# Designing a small binder against an AsnC-type domain: a worked example

The most distinctive residue of this site is a phenylalanine near the end of a strand: a large, greasy aromatic ring beside a run of mostly small, polar neighbors. The target is an HTH asnC-type domain-containing protein from Pseudomonadota, and proteins with this kind of domain are typically transcription regulators. The binder was a minibinder of 64 residues. Every structure and every outcome below was computed, and nothing was measured, so whether any of these designs really binds is unknown.

Target sequence: MPSLDRYDRQLLRLLQQDASQSVKQLAEAVNLSTTPCWKRLKRLADEGYIRARVALLDPEKLGLGLSVFVQVKTQRHNNAWLEDFARKVMSFEEVVEFYRMSGEWDYMLRVVVRDIAAYDAFYKRLIASVDGLSDISSNFAMEQIKNTTALPIDY

Starting binder sequence: SEEERRIQREARAAAREIKREAKKQGLSGEEYRDIMIEFLAAAVEKHGKAALAVSLSISEDFDQ

This is the structural model for those sequences.
Amino acid sequence: MPSLDRYDRQLLRLLQQDASQSVKQLAEAVNLSTTPCWKRLKRLADEGYIRARVALLDPEKLGLGLSVFVQVKTQRHNNAWLEDFARKVMSFEEVVEFYRMSGEWDYMLRVVVRDIAAYDAFYKRLIASVDGLSDISSNFAMEQIKNTTALPIDY
Amino acid sequence: SEEERRIQREARAAAREIKREAKKQGLSGEEYRDIMIEFLAAAVEKHGKAALAVSLSISEDFDQ
Repeated sequence: MPSLDRYDRQLLRLLQQDASQSVKQLAEAVNLSTTPCWKRLKRLADEGYIRARVALLDPEKLGLGLSVFVQVKTQRHNNAWLEDFARKVMSFEEVVEFYRMSGEWDYMLRVVVRDIAAYDAFYKRLIASVDGLSDISSNFAMEQIKNTTALPIDY
Repeated sequence: SEEERRIQREARAAAREIKREAKKQGLSGEEYRDIMIEFLAAAVEKHGKAALAVSLSISEDFDQ
């Protein structure tokens, strides 16, 4: 498989910051003519390097400024339970990140809500929907210092 | 800031007192959690997110 070259990586970096740029603007930014730039962008999209094109929203302006990091321990570890648990957690729109973790805690969720009362409502729905959880820890983000979707692809 | 650090210290102290009193009264983990939720909501309204210097942990050990 061909690896990413310098131009590919530069285009991906630019797209992570602003995907609304025209092919002409991107070509100028990376010192390519429009046709080779367009071919690279199409290949990067076709090969799945670009998963989606979405708007990034301001959670504070939308009243969704509370992030809660939830860690979960379970006594159940079989595949059937895991699949059911994952399906149920993924159905919650409040859950914007969901990880299976190494170490003492089995899972980590980032939950986005408007306030503490909304978090409590989410928590109660989660507990009612999922069996086999032994411990849950909720840590509130006091300040969001950095939150980016940009990947460090300039290695 | 000094004001944020003071708010954080006061929130932690209040949370410790709530936990101690809940255990003394034999409250269930659910009852304790409901009290903590009300406390945190009020503290955030008054002092902002600096008051969220505590975490909520629910385990079977609290109830029994």

That phenylalanine is the target's Phe140. Its strand, from Ser134 to Phe140, offered backbone for pairing. Beside it lay a helix with a nonpolar end, at Ile116 and Ala117, and a charged stretch, with Asp120, Tyr123 and Lys124.

The starting binder met the helix with its own second helix. There Ile37, Leu40 and Ala41 lay against the target's Ile116, Arg33 formed a salt bridge with Asp120, and Asp34 formed one with Lys124. In the following loop, the binder's Leu52 touched Ile116 and Phe140, Ala53 touched Met142, and Lys49 paired with Glu60. A binder strand then ran along the target's strand, with Leu56 and Ile58 hydrogen-bonded through their backbones to Ser138 and Ile136.

In each round, mutations were made to the working design, meaning the best design so far, and were kept only if the result ranked better.

## 1. A41K

The first mutation replaced the binder's Ala41, on helix 2, with lysine. It was predicted to be beneficial, and A41K entered the working design. Ala41 had rested against the target's Ile116. Lys41 kept that contact and also reached Ala117. A likely reason is size: lysine's long, largely nonpolar chain can cover more of a greasy surface than alanine's single methyl group.

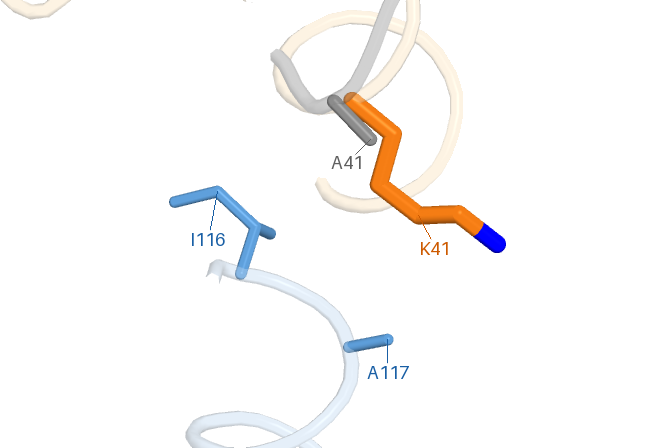
Close-up of A41K, with the old side chain in gray, the new one in orange and the target's Ile116 and Ala117 in blue. Each close-up shows one of several predicted models, with close polar atoms joined by dashes; the text goes by what most predictions agree on, which may be fewer bonds.

## 2. L56Y

Next, Leu56 on the binder's strand became tyrosine. By the model, this variant was less likely to bind, and the working design stayed as it was. Tyr56 kept the backbone hydrogen bond with the target's Ser138 and the contact with Phe140, and its side chain now touched Ser138 too. Elsewhere, the binder's Asp34 lost its salt bridge with Lys124. The contacts at position 56 itself do not explain the drop.

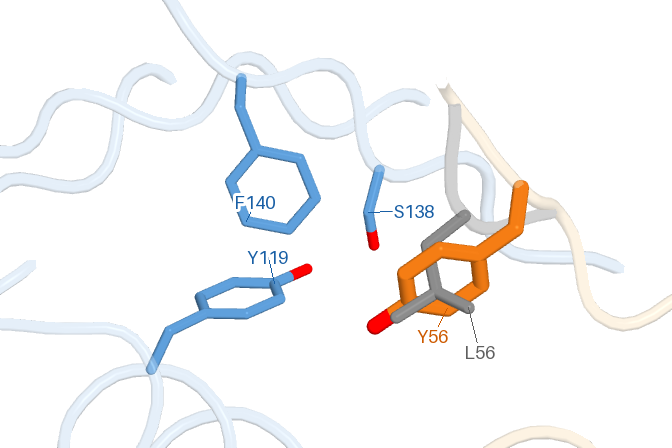
Close-up of L56Y near the target's Tyr119, Ser138 and Phe140.

## 3. D63E

This round lengthened an acidic side chain near the binder's C-terminus, turning Asp63 into glutamate. The change was predicted to be neutral and was not carried forward. Neither residue had a steady contact with the target, and the negative charge was the same, so a flat result is unsurprising. The binder's Glu30 did settle against the target's Tyr123, with no visible benefit to the ranking.

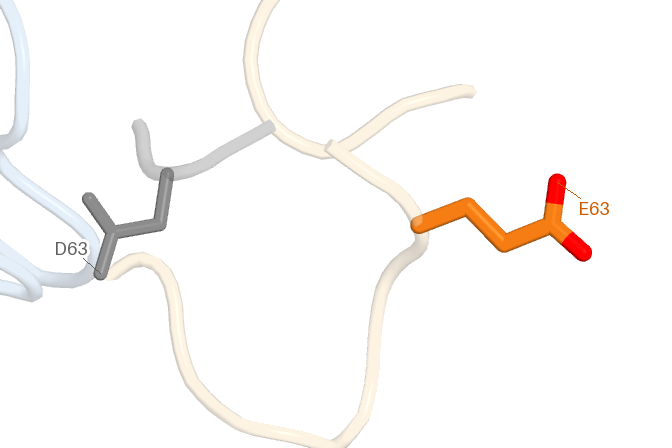
Close-up of D63E, with the old binder laid onto the new pose and no target residue close enough to be drawn.

## 4. I37N

Ile37, in the middle of the binder's helix 2, was replaced by asparagine. The mutation was expected to hurt binding badly, and it was dropped. Ile37 had lain against the target's Ile116 and Asp120. With Asn37, the model could no longer place the binder with any confidence, so no new contacts can be described. The probable cause is polarity: asparagine is a poor replacement for a greasy side chain facing Ile116.

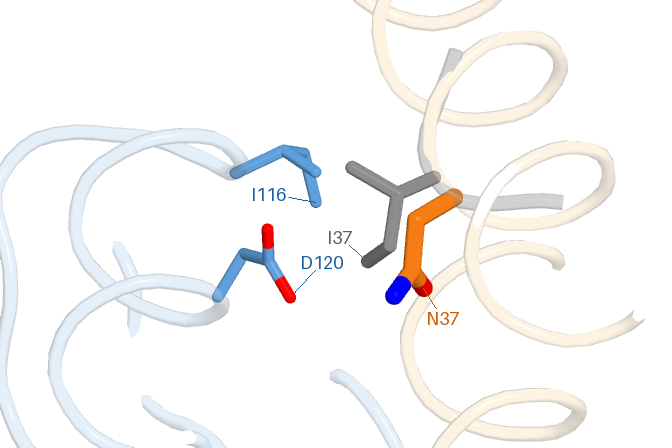
Close-up of I37N, with the variant laid onto the earlier design's pose beside the target's Ile116 and Asp120.

## 5. I58V

Ile58, on the binder's strand, was trimmed to valine. The model rated the variant more likely to bind, and I58V joined A41K in the working design. The residue's own contact did not change: before and after, its backbone was hydrogen-bonded to that of the target's Ile136. The gains appeared elsewhere, where the binder's Glu30 came to rest on Tyr123 and its Glu60 on Ser134. Why a slightly smaller side chain should bring this about is not clear from the contacts.

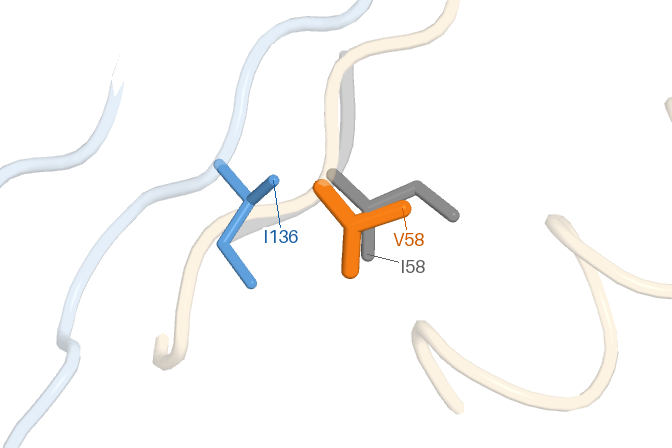
Close-up of I58V beside the target's Ile136.

## 6. R33S + E60R

Two mutations came together here: Arg33 on helix 2 became serine, and Glu60 in the loop after the strand became arginine. The pair was predicted to be deleterious, and neither was kept. Arg33 had held a salt bridge with the target's Asp120 and lain against Tyr123, whereas Ser33 only grazed Tyr123. Arg60 kept its backbone pairing with Ser134 and reached Gln75, but its side chain left Ser134. Glu30 also lost its contacts with Tyr123. The missing charge partner for Asp120 may well have contributed, though the two mutations cannot be separated.

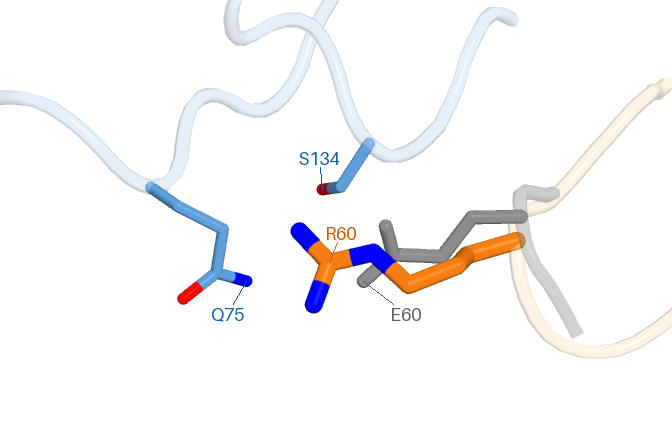
Close-up of E60R near the target's Gln75 and Ser134.

## 7. A50W + L52V

This round changed two residues of the binder's loop, Ala50 to tryptophan and Leu52 to valine. The double mutant was far less likely to bind, by the model, and the working design was unchanged. Trp50 spread over the target's Met142 and Glu143, where Ala50 had made only a marginal contact. Val52 still touched Phe140 but no longer met Ile116, probably because valine is shorter than leucine. Contacts from Glu30 to Tyr123 and from Ser57 to Ser137 were lost as well. Which mutation did more harm cannot be told from this result.

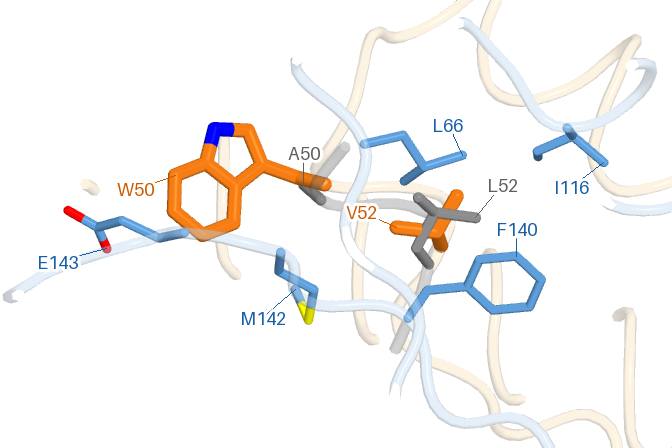
Close-up of A50W and L52V, with the target's Leu66, Ile116, Phe140, Met142 and Glu143.

## 8. A53L + E60K

Ala53, in the binder's loop, became leucine, and Glu60 became lysine. Together they were expected to hurt, and both were discarded. Leu53 stayed against the target's Met142, as Ala53 had. Lys60 kept its backbone pairing with Ser134 but lost the side-chain contact there. Further away, the binder's Gln8 came off Met142 and Ser57 let go of Ser137. The larger leucine may have crowded Gln8 away from Met142, but the pairing of mutations leaves this open.

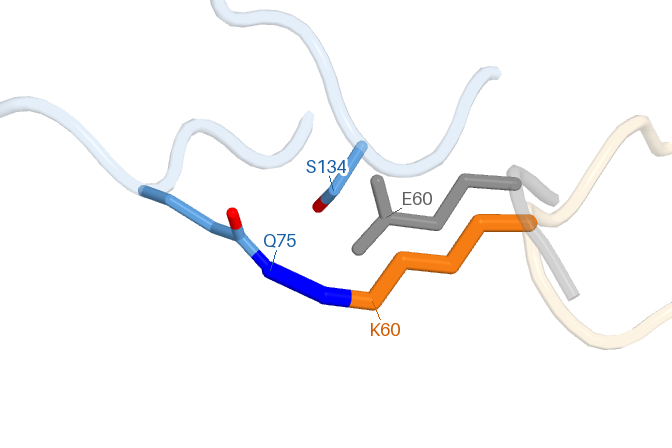
Close-up of E60K near the target's Gln75 and Ser134.

## 9. L56Y

Tyrosine was tried again at position 56, now in a working design that carried A41K and I58V. It was again predicted to be deleterious and was not adopted. In this background, Leu56 had only its backbone pairing with the target's Ser138. Tyr56 kept that and added side-chain contacts with Ser138 and Phe140. Meanwhile Glu30 lost Tyr123, Ser59 lost Asp135, and Arg33 moved close to Lys124, a residue of like charge. That repulsion is a possible cost, but it was absent when the same mutation did poorly earlier.

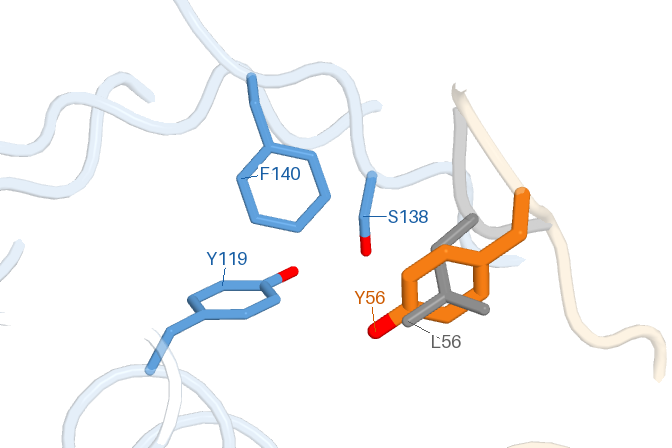
Close-up of L56Y in the updated working design, with the target's Tyr119, Ser138 and Phe140.

## 10. L40I + V44L

On the binder's helix 2, Leu40 became isoleucine and Val44 became leucine. The outcome was a large predicted loss, and the working design stood. Ile40 kept the contacts of Leu40 with the target's Ile116 and Phe140, and Leu44 gained a firmer hold on Ile116. The losses lay elsewhere: Glu30 left Tyr123, and the side chain of Lys49 lost its hydrogen bond to the backbone of Gly65. These seem modest beside so large a drop, so the contacts explain it only in part.

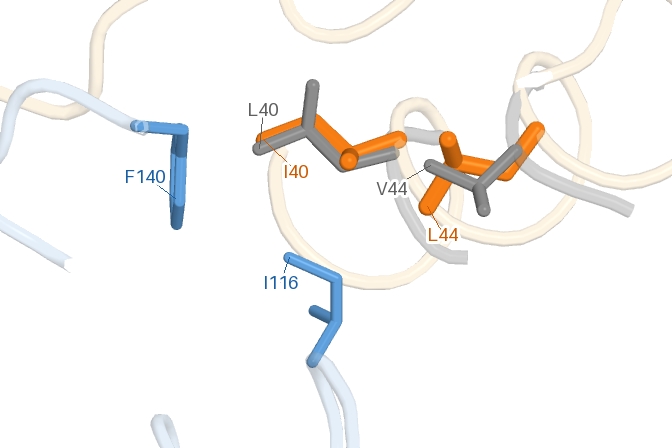
Close-up of L40I and V44L against the target's Ile116 and Phe140.

## 11. E30M + S55N

Glu30, on helix 2, became methionine, and Ser55, in the loop before the strand, became asparagine. The combination was less likely to bind, by the model, and was set aside. Glu30 had hydrogen-bonded to the target's Tyr123 and lain against it; Met30 turned to Ile127 instead. Asn55 rested against Asn139, which Ser55 had hardly touched. Methionine cannot replace glutamate's charge or its polar contact, which may be part of the cost, but Asn55 could equally be involved.

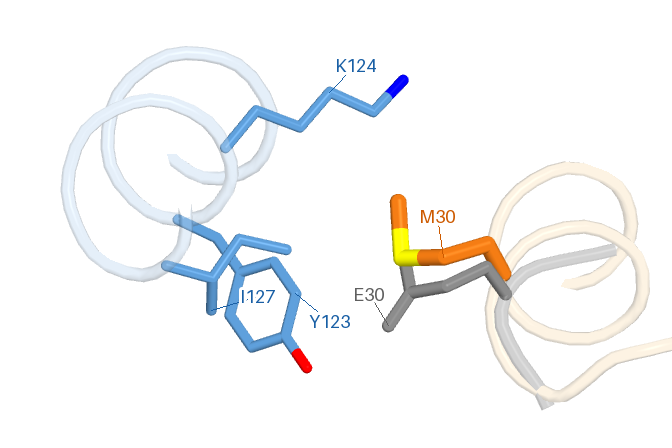
Close-up of E30M near the target's Tyr123, Lys124 and Ile127.

## 12. A50F

Position 50 was revisited alone, with alanine replaced by phenylalanine. The mutation was predicted to be neutral, so the working design kept its alanine. Phe50 lay against the target's Met142, a clear contact where Ala50 had made a faint one, and the binder's Ser55 gained a hydrogen bond to Asn139. The extra greasy contact brought no predicted advantage. Still, the loop evidently tolerated a large aromatic here.

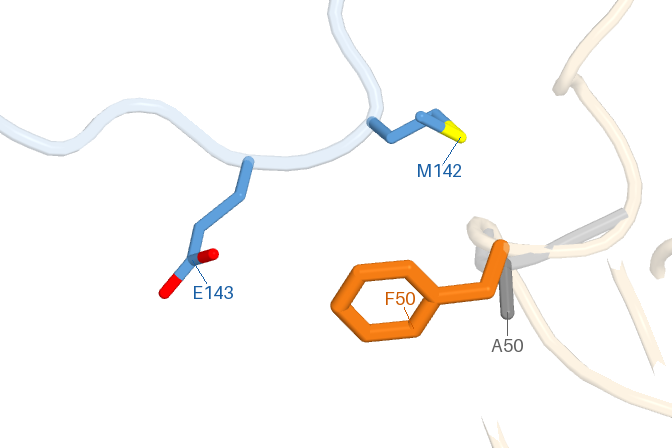
Close-up of A50F near the target's Met142 and Glu143.

## 13. L52I + V58T

Leu52 became isoleucine and Val58 became threonine. The pair was expected to hurt, and neither mutation went forward. Ile52 touched the target's Phe140 but lost Ile116, just as Val52 had. Thr58 kept the backbone pairing with Ile136, added a side-chain hydrogen bond to that residue's backbone, and touched Tyr123. Ala53 lost Met142, and Ser57 lost Ser137. Leucine's shape may be what lets position 52 reach both Ile116 and Phe140, though Thr58 shares the blame for the outcome.

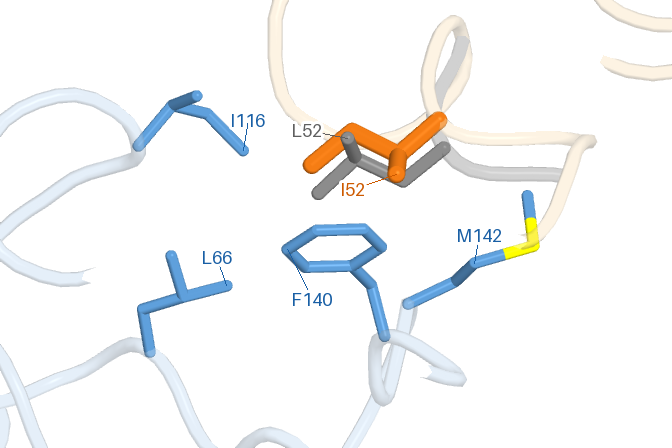
Close-up of L52I with the target's Leu66, Ile116, Phe140 and Met142.

## 14. S55I

Ser55 was replaced by isoleucine, alone. The model judged the variant far less likely to bind, and it was rejected. Ser55 had sat lightly beside the target's Ser138 and Asn139. With Ile55, the predicted placement of the binder became unreliable, so its contacts cannot be read. A bulky, greasy side chain probably suits these polar neighbors poorly.

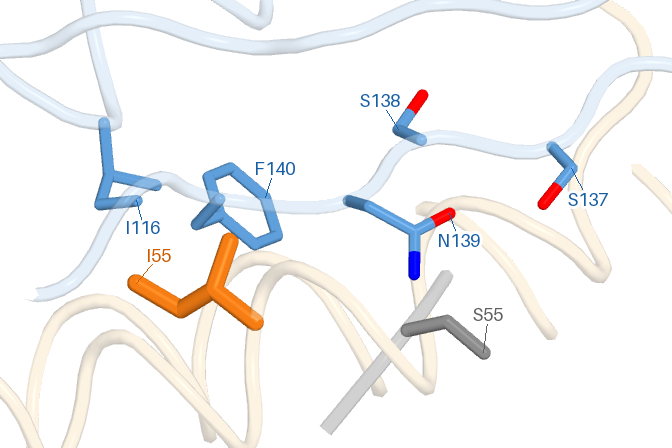
Close-up of S55I, with the variant laid onto the earlier design's pose near the target's Ile116, Ser137, Ser138, Asn139 and Phe140.

## 15. R33H + S57T

Arg33 became histidine, and Ser57, on the binder's strand, became threonine. The double mutant was predicted to be strongly beneficial, and both mutations entered the working design. His33 exchanged the salt bridge with the target's Asp120 for a hydrogen bond and stayed against Tyr123. Thr57 kept both the hydrogen bond and the packing of Ser57 at Ser137. This came despite the loss of Glu30's contacts with Tyr123 and Ser59's with Asp135. Histidine is both polar and aromatic, which may suit a site shared by Asp120 and Tyr123, but the gain belongs to the pair.

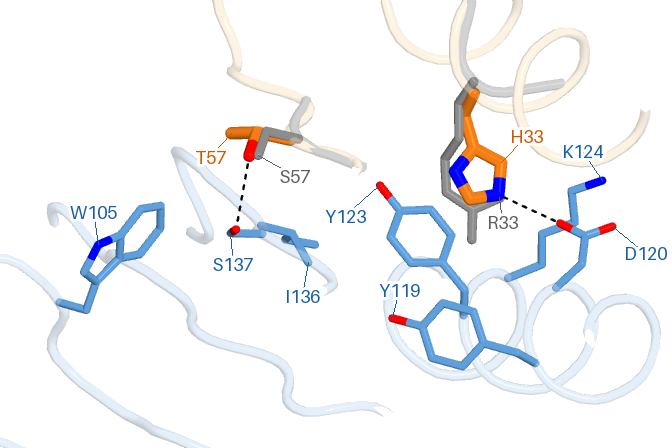
Close-up of R33H and S57T, with the target's Trp105, Tyr119, Asp120, Tyr123, Lys124, Ile136 and Ser137.

## 16. S55T

In the new working design, Ser55 hydrogen-bonded to the target's Asn139. Replacing it with threonine was predicted to be neutral, and serine was retained. Thr55 kept the hydrogen bond and also rested against Asn139. Threonine is only slightly larger and keeps the hydroxyl group, which probably explains why so little changed.

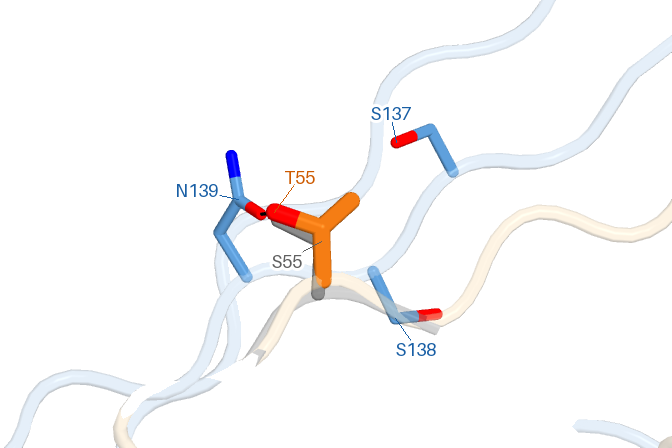
Close-up of S55T near the target's Ser137, Ser138 and Asn139.

## 17. L56Y + S59P

Tyr56 returned, this time with Ser59 changed to proline on the same strand. The model saw no real difference, and the working design was left alone. Tyr56 again kept its backbone pairing with the target's Ser138 and touched Ser138 and Phe140. Pro59, like Ser59, only skimmed Ser134 and Asp135. Glu60 gained a backbone hydrogen bond to Asp135, while Lys49 lost Met142 and Thr57 lost its hydrogen bond to Ser137. These gains and losses may have offset each other.

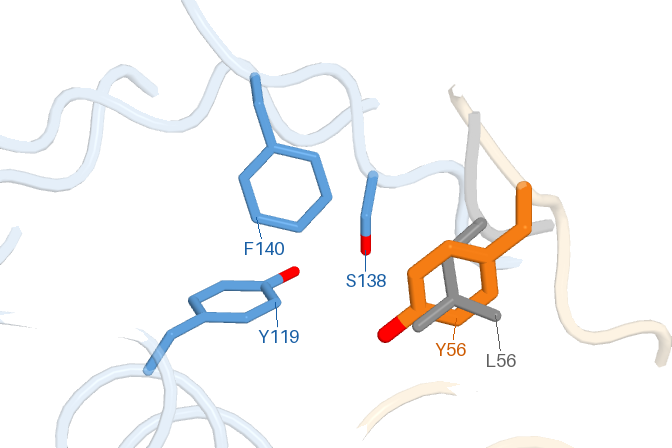
Close-up of L56Y with the target's Tyr119, Ser138 and Phe140.

## 18. S55T + D63G

Thr55 was combined with glycine in place of Asp63. The result was predicted to be neutral, and neither mutation was adopted. Thr55 again held its hydrogen bond to the target's Asn139 and lay against it. Position 63 had no steady contact with the target before or after, so losing its side chain, charge included, probably mattered little to the interface.

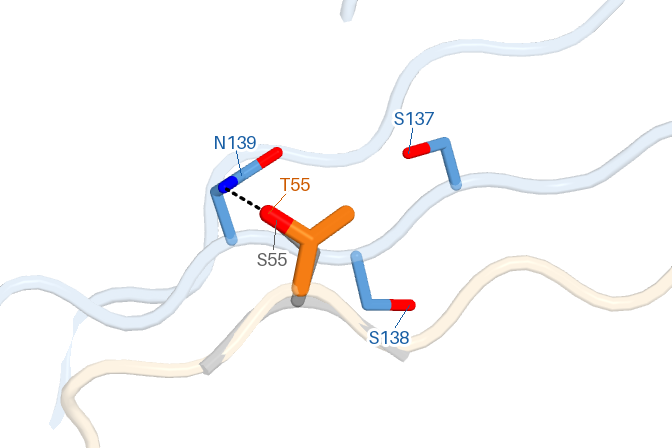
Close-up of S55T, from the round that also carried D63G, near the target's Ser137, Ser138 and Asn139.

## 19. L56F

Leu56 became phenylalanine. Predicted binding was essentially unchanged, and leucine stayed. Phe56 kept the backbone pairing with the target's Ser138 and added contacts with Ser138 and Phe140. In exchange, Lys49 left Met142 and Thr57 lost its hydrogen bond to Ser137. An aromatic ring can plainly sit beside Phe140, but the losses nearby may have cancelled its contribution.

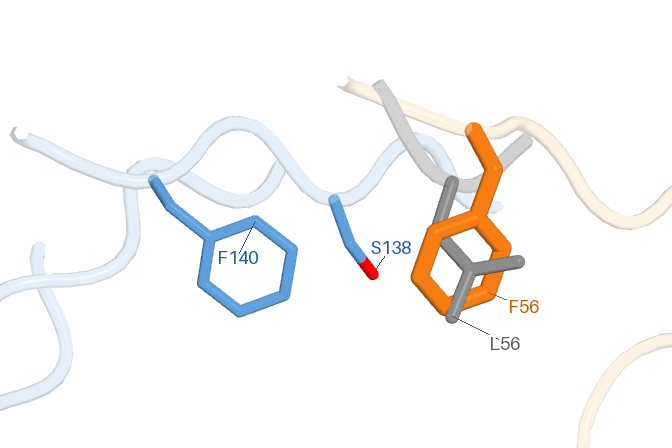
Close-up of L56F against the target's Ser138 and Phe140.

## The best design

The best design was the one reached with R33H + S57T. It carried A41K, I58V, R33H and S57T, and was predicted to be far more likely to bind than the starting design.

Final binder sequence: SEEERRIQREARAAAREIKREAKKQGLSGEEYHDIMIEFLKAAVEKHGKAALAVSLTVSEDFDQ

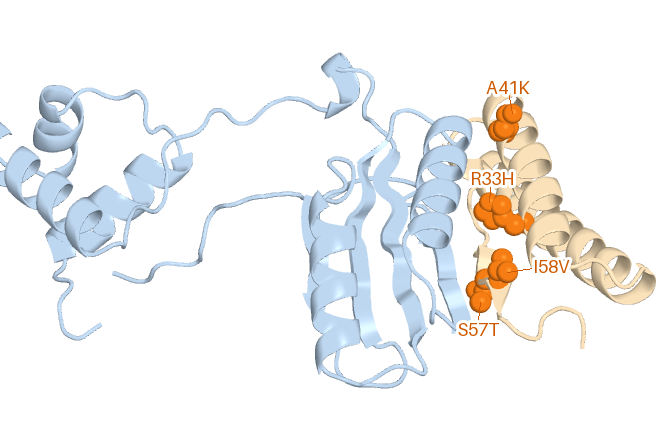
The whole final complex, with the target in pale blue, the binder in pale orange and the side chains that differ from the start as orange spheres.

## What this target wants from a binder

The predictions favored a greasy helix face against the target's Ile116. Position 37 needed a nonpolar side chain, since asparagine there was ruinous. Position 41 did better with a long lysine than with alanine. Leu40 and Val44 are best left alone, because changing both together cost a great deal, though which one mattered is unknown.

Toward the charged end of the target's helix, position 33 should engage both Asp120 and Tyr123. Histidine did so in the best design, arriving with S57T; serine, tested with E60R, lost Asp120 and fared worse. Asp34, which pairs with Lys124, was never mutated. Glu30's contact with Tyr123 looks optional, since the best design did without it.

In the loop, leucine is the safest choice at position 52: valine and isoleucine both lost Ile116 and ranked lower, each alongside another mutation. Position 55 wants something small with a hydroxyl group, serine or threonine, and should not be given isoleucine. Position 50 accepted phenylalanine without gain. Alanine at 53 and glutamate at 60 are sensible defaults, as replacements did poorly, but only in combinations.

Along the strand, backbone pairing with Ser138 and Ile136 carries much of the contact. Valine was preferred to isoleucine at position 58. At position 56, leucine was never beaten: phenylalanine matched it, and tyrosine ranged from worse to neutral depending on the background. Position 63 appears free to vary.

The broader lesson is that added contact did not reliably mean better predicted binding. Favor side chains that match their neighbors in size and polarity, and check that a new contact does not cost an old one nearby.